# A minibinder against the flagellar protein FliT

The starting design is a 67-residue helical minibinder that lays its first two helices against its target, FliT from Pseudohongiella.

Starting design: MSLLRILRRMRRDIQEGKVPSPSNLRVLISILEELMEDDDWDEEQREEVEEFFELFMEVLEEEEDDD

Target: MSPPDQPHDQNQERARQVAAWQEIMSHSDQLLQRAKRQDWEKLDYLHESREQLLDQFFREALVEDLIPIVQRDIKIIREQDRTIVAMVKENRDQLGAESKRLQLMKNRVKEYLSADK

The predicted pose of the binder on its target:
Amino acid sequence: MSPPDQPHDQNQERARQVAAWQEIMSHSDQLLQRAKRQDWEKLDYLHESREQLLDQFFREALVEDLIPIVQRDIKIIREQDRTIVAMVKENRDQLGAESKRLQLMKNRVKEYLSADK
Amino acid sequence: MSLLRILRRMRRDIQEGKVPSPSNLRVLISILEELMEDDDWDEEQREEVEEFFELFMEVLEEEEDDD
Repeated sequence: MSPPDQPHDQNQERARQVAAWQEIMSHSDQLLQRAKRQDWEKLDYLHESREQLLDQFFREALVEDLIPIVQRDIKIIREQDRTIVAMVKENRDQLGAESKRLQLMKNRVKEYLSADK
Repeated sequence: MSLLRILRRMRRDIQEGKVPSPSNLRVLISILEELMEDDDWDEEQREEVEEFFELFMEVLEEEEDDD
């Protein structure tokens, strides 16, 4: 089986972009799952990691076939983030006067709110 | 998800003469259209989102209309 000469380069780039996007979506799912488990300690790190992956992803020209997939999935990420913000706000209310942890989560919520309604 | 980091970098790239790819512009414009329809922004945030939208549309139109 001889591979076609030129389509492999385009297929490799598409596969790389799919893998990169799947990693971003995996991070978003992990953020939601950790918020559901009230596992707040790693939430800031995972969020920053995802934001770095997103910035890197948009430094390269997106393959045309992925445009509608990325557009659809960004709506999913935004909805998941709204859910996470709601859970963080609920946890803040439950923690009462634990000001240091609330301050860290407040900064995260403020960042989410500046990017989302 | 903080889109402002990505949007501000794209604006900076454009100001430096780097032209973003049309495919990336189309994704970001689609997101900006969705953001502009949300009514929960304060006035400063809404103005900034609209400025990004206009800038990215202008750049995309120049890239796609030039043959």

All structures and binding effects described here come from computation, not from experiment.

The binder's N-terminus and helix 1 run along target residues Glu48 to Arg59. At the start of helix 2, binder Ser23 and Asn24 hydrogen-bond to the target's backbone between Phe58 and Leu62. The helix continues across target Ile67, Val70, Gln71 and Ile74, and acidic binder residues meet target Arg78 at its far end. All edits are to the binder, each trial building on the best design so far.

## The N-terminus and helix 1

Trial 1. What does M1R+R9W do? Binder Met1 packs on target Leu54, Ile74 and Ile77, and its backbone hydrogen-bonds to Asp81. Binder Arg9, in helix 1, forms a salt bridge with target Asp55 and lies near the like-charged Arg59.

Result: The pair is predicted to be severely damaging, and no reliable pose emerges. Putting a charge among hydrophobic residues and removing a salt bridge are both plausible causes.

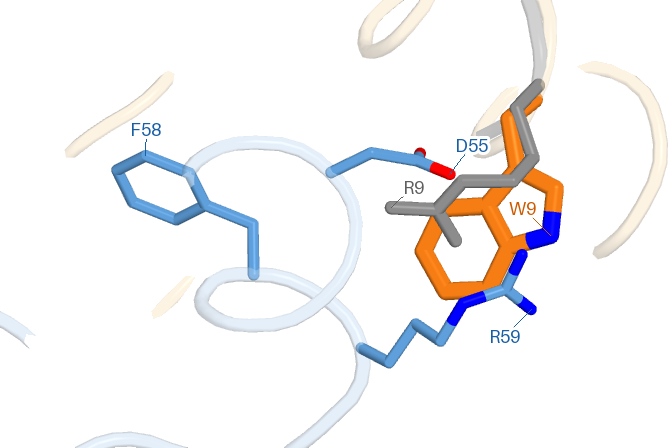
R9W beside target Asp55, Phe58 and Arg59, with the old side chain gray, the new one orange and the target's residues blue. Only one of the repeated predictions is pictured each time, with dashes for its possible hydrogen bonds; the text counts only contacts that most of the models share.

Trial 2. What about R9S, which shortens the binder arginine that rests on target Asp55 and Arg59?

Result: This edit is predicted to destabilize the complex. Ser9 hydrogen-bonds to target Asp55, but the pose shifts and binder Val27 leaves target Gln71. Serine probably offers too little in place of arginine's charge and packing surface, despite new contacts near the binder's N-terminus.

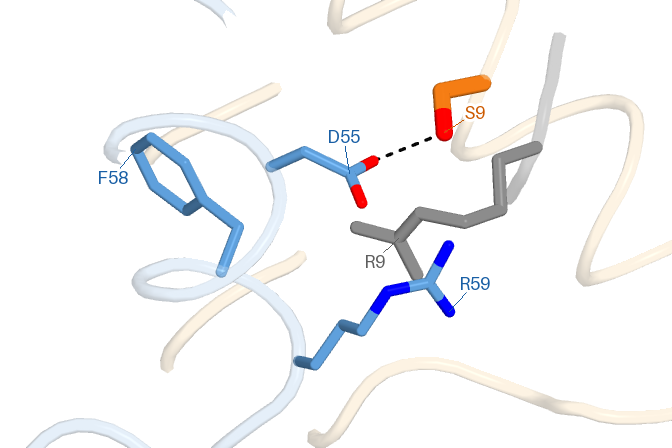
R9S with target Asp55, Phe58 and Arg59.

## The middle of helix 2 and the periphery

Trial 3. How does R26H+I31L fare in helix 2? Binder Arg26 only grazes target Glu64, Ile67 and Gln71, while binder Ile31 packs on target Ile74.

Result: These edits are predicted to be damaging. The binder adopts a different pose, with His26 hydrogen-bonded to target Glu98 and Leu31 lacking a steady partner. The fit against target Ile74 may depend on isoleucine's shape, though either edit could be responsible.

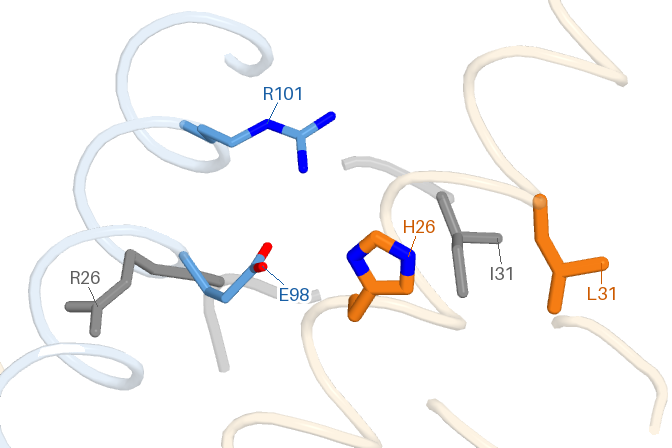
R26H+I31L near target Glu98 and Arg101, with the old binder laid onto the new pose.

Trial 4. What comes of D39P+Q45T? Binder Asp39, in a loop, has no lasting target contact, and Gln45, in helix 3, just brushes target Ser114.

Result: The pair is predicted to be tolerated, with no clear gain. Neither new residue engages the target, so there is probably little at stake. The edits are not kept.

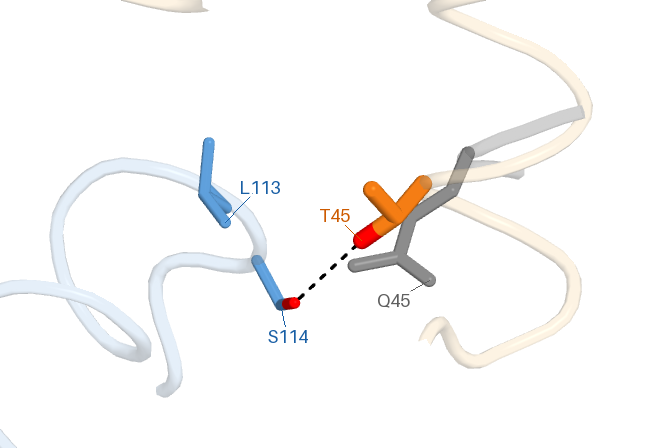
Q45T near target Leu113 and Ser114.

Trial 5. What happens with Q15R, at a helix 1 position where the binder's glutamine has no regular target partner?

Result: The predicted effect is neutral, and the edit is set aside. Arg15 finds no partner either, which likely leaves its charge with little to contribute.

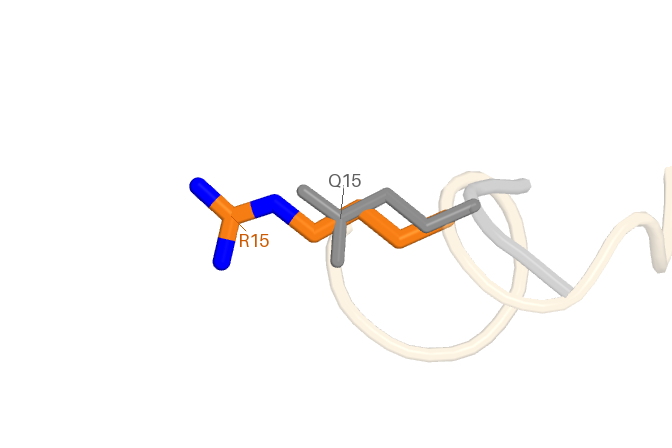
Q15R, with no target residue close enough to draw.

Trial 6. What does R26K+S30T do in helix 2? Binder Arg26 skims target Glu64, Ile67 and Gln71, and binder Ser30 rests against Gln71.

Result: The pair is predicted to stabilize the complex and is carried forward. Lys26 packs on target Ile67 and makes a backbone hydrogen bond with Gln71, while Thr30 both packs on and hydrogen-bonds to Gln71. The pose shifts, bringing binder Leu28 onto target Phe58. Binder Glu34 trades its salt bridge with target Arg78 for packing, joined by Leu35. Helix 2 seems better seated, though the credit cannot be divided between the edits.

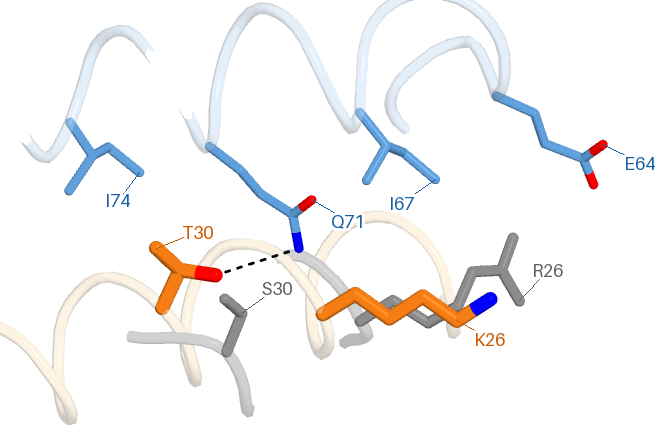
R26K+S30T with target Glu64, Ile67, Gln71 and Ile74.

## Around the target's Phe58

Trial 7. How does I6F+R9N affect helix 1? Binder Ile6 packs on target Leu54 and Phe58, and binder Arg9 pairs with target Asp55.

Result: Together they are predicted to be strongly damaging. Phe6 keeps those partners and adds a backbone hydrogen bond with target Glu51, but Asn9 hardly reaches Asp55. Binder Ser23 loses target Leu62, and binder Lys26 loses target Ile67. The bulkier ring, the lost salt bridge or both may unsettle the neighboring helix.

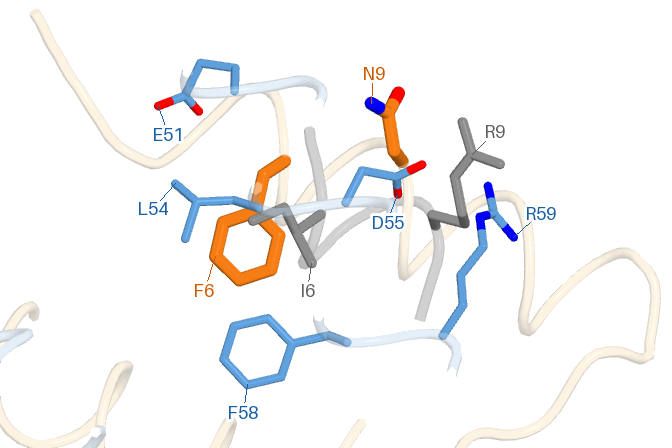
I6F+R9N with target Glu51, Leu54, Asp55, Phe58 and Arg59.

Trial 8. What about S21P, in the loop before helix 2, where the binder's serine lies against target Ala61?

Result: Here proline is predicted to destabilize the complex. It still touches target Ala61, but binder Lys26 and Leu28 come away from target Ile67 and Phe58. The cost may lie in how helix 2 settles in this particular design, since the local contact does not explain it.

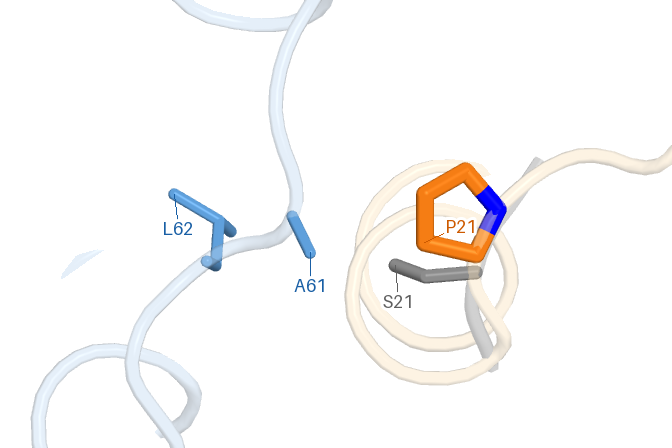
S21P beside target Ala61 and Leu62.

Trial 9. What follows from R5Y+K26Q? Binder Arg5, in helix 1, forms a salt bridge with target Glu48, and binder Lys26 contacts target Ile67 and Gln71.

Result: A large destabilization is predicted. Tyr5 packs on target Glu51 but makes no salt bridge. Gln26 keeps only target Ile67, and binder Leu28 slips off target Phe58. Each edit removes a positive charge near target glutamates, so either could contribute.

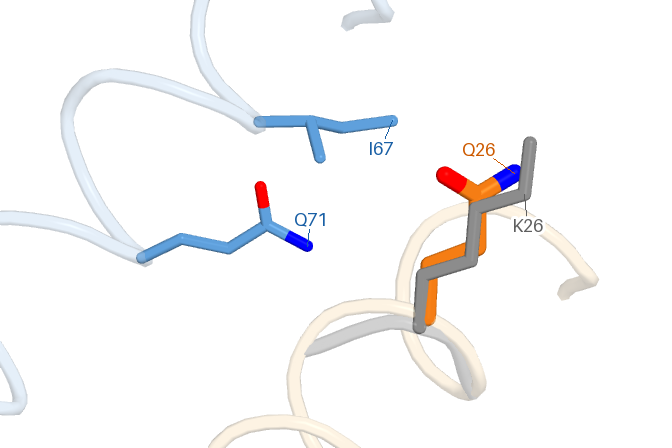
K26Q with target Ile67 and Gln71.

Trial 10. What does M1S+R9K do? Binder Met1 now packs on target Leu43, while binder Arg9 bridges to target Asp55.

Result: The combination is predicted to be very damaging, leaving no trustworthy pose. Lysine preserves the charge, which casts suspicion on the loss of methionine's hydrophobic side chain. However, lysine cannot reproduce arginine's hydrogen-bonding geometry, and the two effects are not separated.

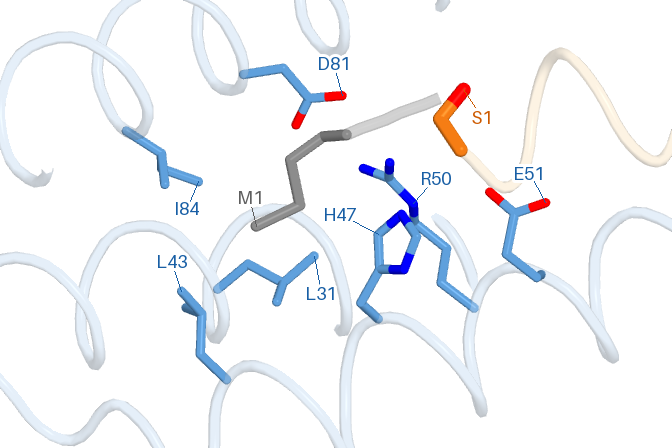
M1S, with the variant laid onto the earlier design's pose, among target Leu31, Leu43, His47, Arg50, Glu51, Asp81 and Ile84.

## The Arg78 and Asp55 flanks of the target

Trial 11. How does L35I+D38Q fare? Binder Leu35, late in helix 2, packs on target Arg78. Binder Asp38, in the following loop, forms salt bridges with target Arg78 and Arg82.

Result: These edits are predicted to destabilize the complex. Ile35 still packs on target Arg78, and binder Glu34 regains its salt bridge there, but Gln38 only brushes the arginines. Binder Lys26 and Leu28 also lose packing. Removing an acid from this basic patch is a likely cause, though the isoleucine may share the blame.

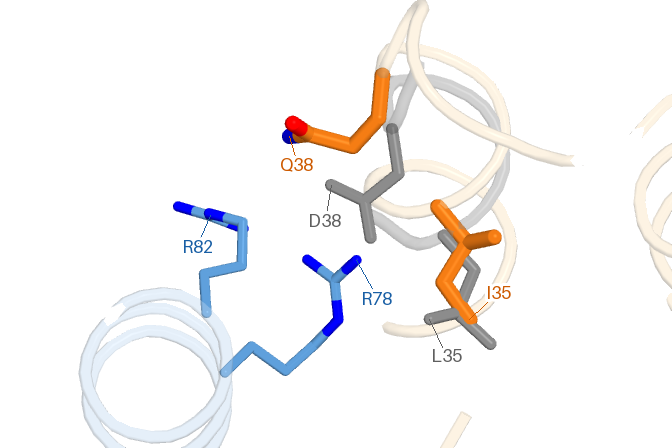
L35I+D38Q with target Arg78 and Arg82, the old binder laid onto the new pose.

Trial 12. What happens with P20I, in the loop before helix 2, where the binder's proline makes no sustained target contact?

Result: The edit is predicted to be damaging. Ile20 also stays clear of the target, yet binder Leu35 loses target Arg78. Proline's rigidity may help position helix 2.

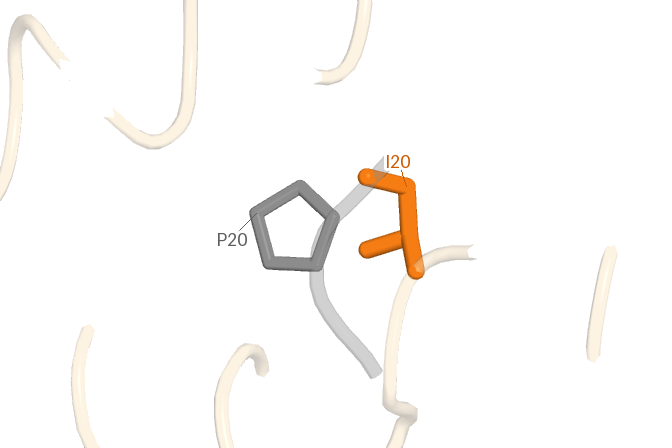
P20I, with no target residue near enough to draw.

Trial 13. What about I6S+R9L in helix 1? Binder Ile6 sits on target Leu54 and Phe58, and binder Arg9 is paired with target Asp55.

Result: The pair is predicted to destabilize the complex severely, and no dependable pose is found. A small polar serine probably cannot cover the hydrophobic patch, and the salt bridge is removed at the same time.

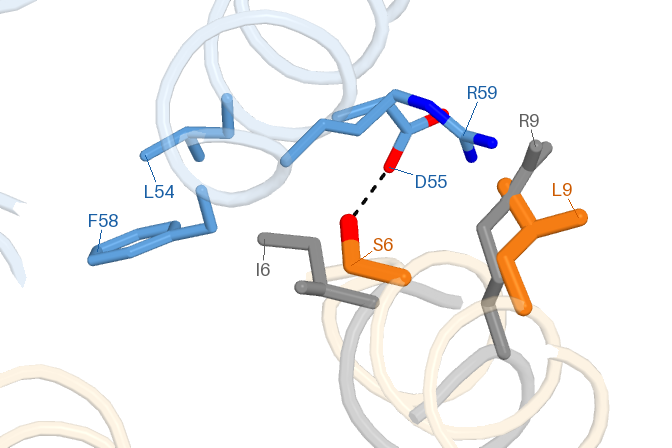
I6S+R9L with target Leu54, Asp55, Phe58 and Arg59.

Trial 14. What does E37K do at the end of helix 2, where the binder's glutamate lightly touches target Arg82?

Result: The charge reversal is predicted to be tolerated, but is not adopted. Lys37 has no steady partner, and binder Lys26 loses its backbone hydrogen bond with target Gln71. The glutamate was probably contributing little.

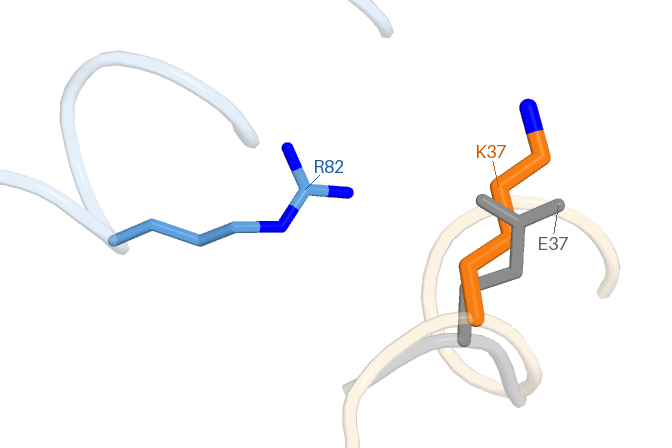
E37K near target Arg82.

Trial 15. How does L35T fare, replacing the binder leucine that leans on target Arg78?

Result: Threonine is predicted to be damaging. It hydrogen-bonds to target Arg78, but binder Glu34 stops packing there and binder Leu28 leaves target Phe58. Despite added contacts near the N-terminus, a small polar side chain seems to support helix 2 less well than leucine.

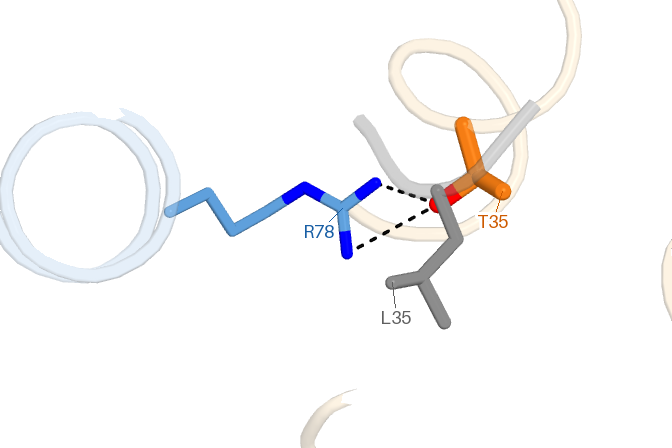
L35T beside target Arg78.

## Helix 3 and the interface rim

Trial 16. What comes of F52M in helix 3, where the binder's phenylalanine has no consistent contact with the target?

Result: This edit is predicted to be advantageous and is kept. Met52 does not engage the target either, and binder Ile6 loses target Leu54. The contacts do not explain the gain, but flexible methionine might improve the binder's internal packing.

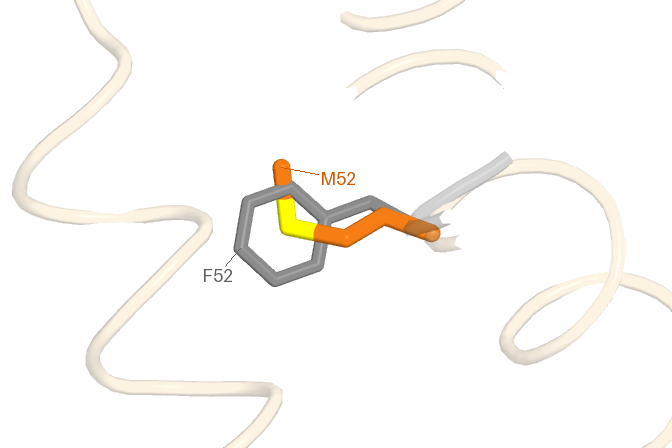
F52M, with no target residue within drawing range.

Trial 17. What does S21P do with Met52 in place? Binder Ser21 still lies against target Ala61.

Result: This time proline is predicted to be tolerated, though it is not retained. It keeps target Ala61, and no other contacts are lost. Its effect apparently depends on the rest of the binder.

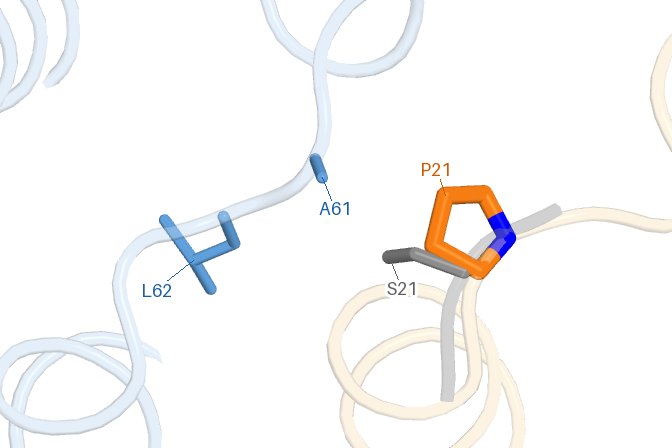
S21P with target Ala61 and Leu62.

Trial 18. What about R9L+K26R? Binder Arg9 bridges to target Asp55 while lying close to Arg59, and binder Lys26 packs on target Ile67.

Result: Predicted stability is essentially unchanged, so the best design so far stands. Leu9 packs on target Asp55, Arg26 forms a salt bridge with target Glu64, and binder Ser23 and Asn24 gain contacts. These gains, with relief from repulsion by target Arg59, may offset the lost salt bridge. Arg9 is therefore replaceable here, which points to I6S as a likely contributor in trial 13.

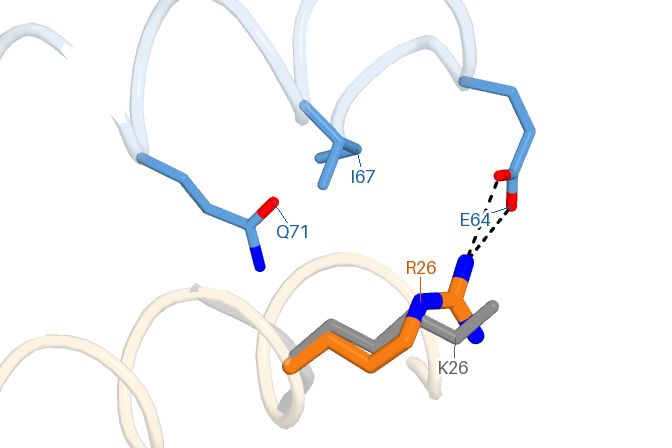
K26R with target Glu64, Ile67 and Gln71.

Trial 19. What does E37K+V49L do? Neither binder Glu37, in helix 2, nor Val49, in helix 3, now touches the target steadily.

Result: The pair is predicted to stabilize the complex and is carried forward. Lys37 packs on target Arg78 as binder Leu35 lets go, binder Glu34 adds a backbone hydrogen bond there, and binder Met1 gains target Asp81 and Ile84. Leu49 stays off the target. Since E37K alone was neutral earlier, Leu49 may help from within the binder, but it was never tried separately.

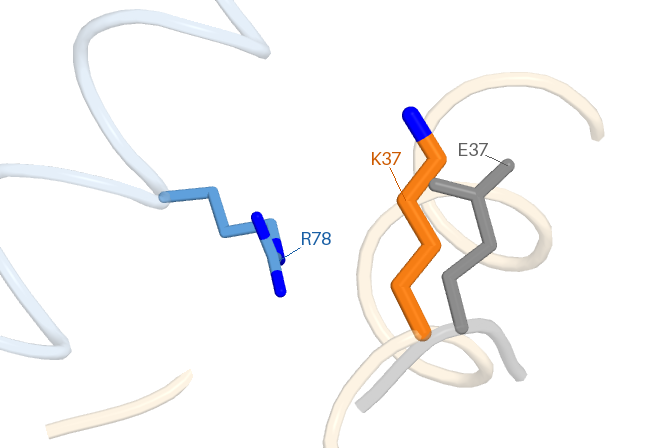
E37K beside target Arg78.

## The whole interface

The best design overall carries R26K+S30T+E37K+V49L+F52M. It is predicted to form a far more stable complex than the starting design, with a confidently modelled interface.

Final design: MSLLRILRRMRRDIQEGKVPSPSNLKVLITILEELMKDDDWDEEQREELEEMFELFMEVLEEEEDDD

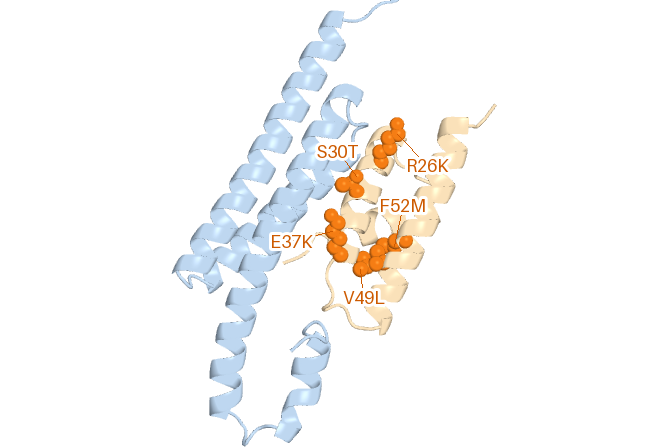
The final complex, with the target pale blue, the binder pale orange and side chains that differ from the start as orange spheres.

What does this target want from a binder? The predictions favor hydrophobic cover for target Phe58, Val70 and Ile74, supplied by binder Ile6, Met10, Val27, Leu28 and Ile31, with Met1 tucked against target Leu31, His47 and Ile84. Binder Ser23 and Asn24, never edited, hydrogen-bond to the target's backbone around Leu62. The favored pairing in helix 2 is a long basic side chain at position 26, over target Ile67, with threonine at 30 meeting target Gln71.

At the edges, the predictions favor complementary charges: binder Arg5 with target Glu48, binder Asp38 with target Arg78 and Arg82, and binder Arg9 with target Asp55, although leucine serves at 9 alongside Arg26. Away from the target, they favor Pro20 and Met52 in the binder.

The predictions disfavor serine at binder position 9 and threonine at 35. On evidence from paired edits only, they also argue against polar residues at 1 or 6, an aromatic ring at 6, leucine at 31, and removing the charge at 5, 26 or 38.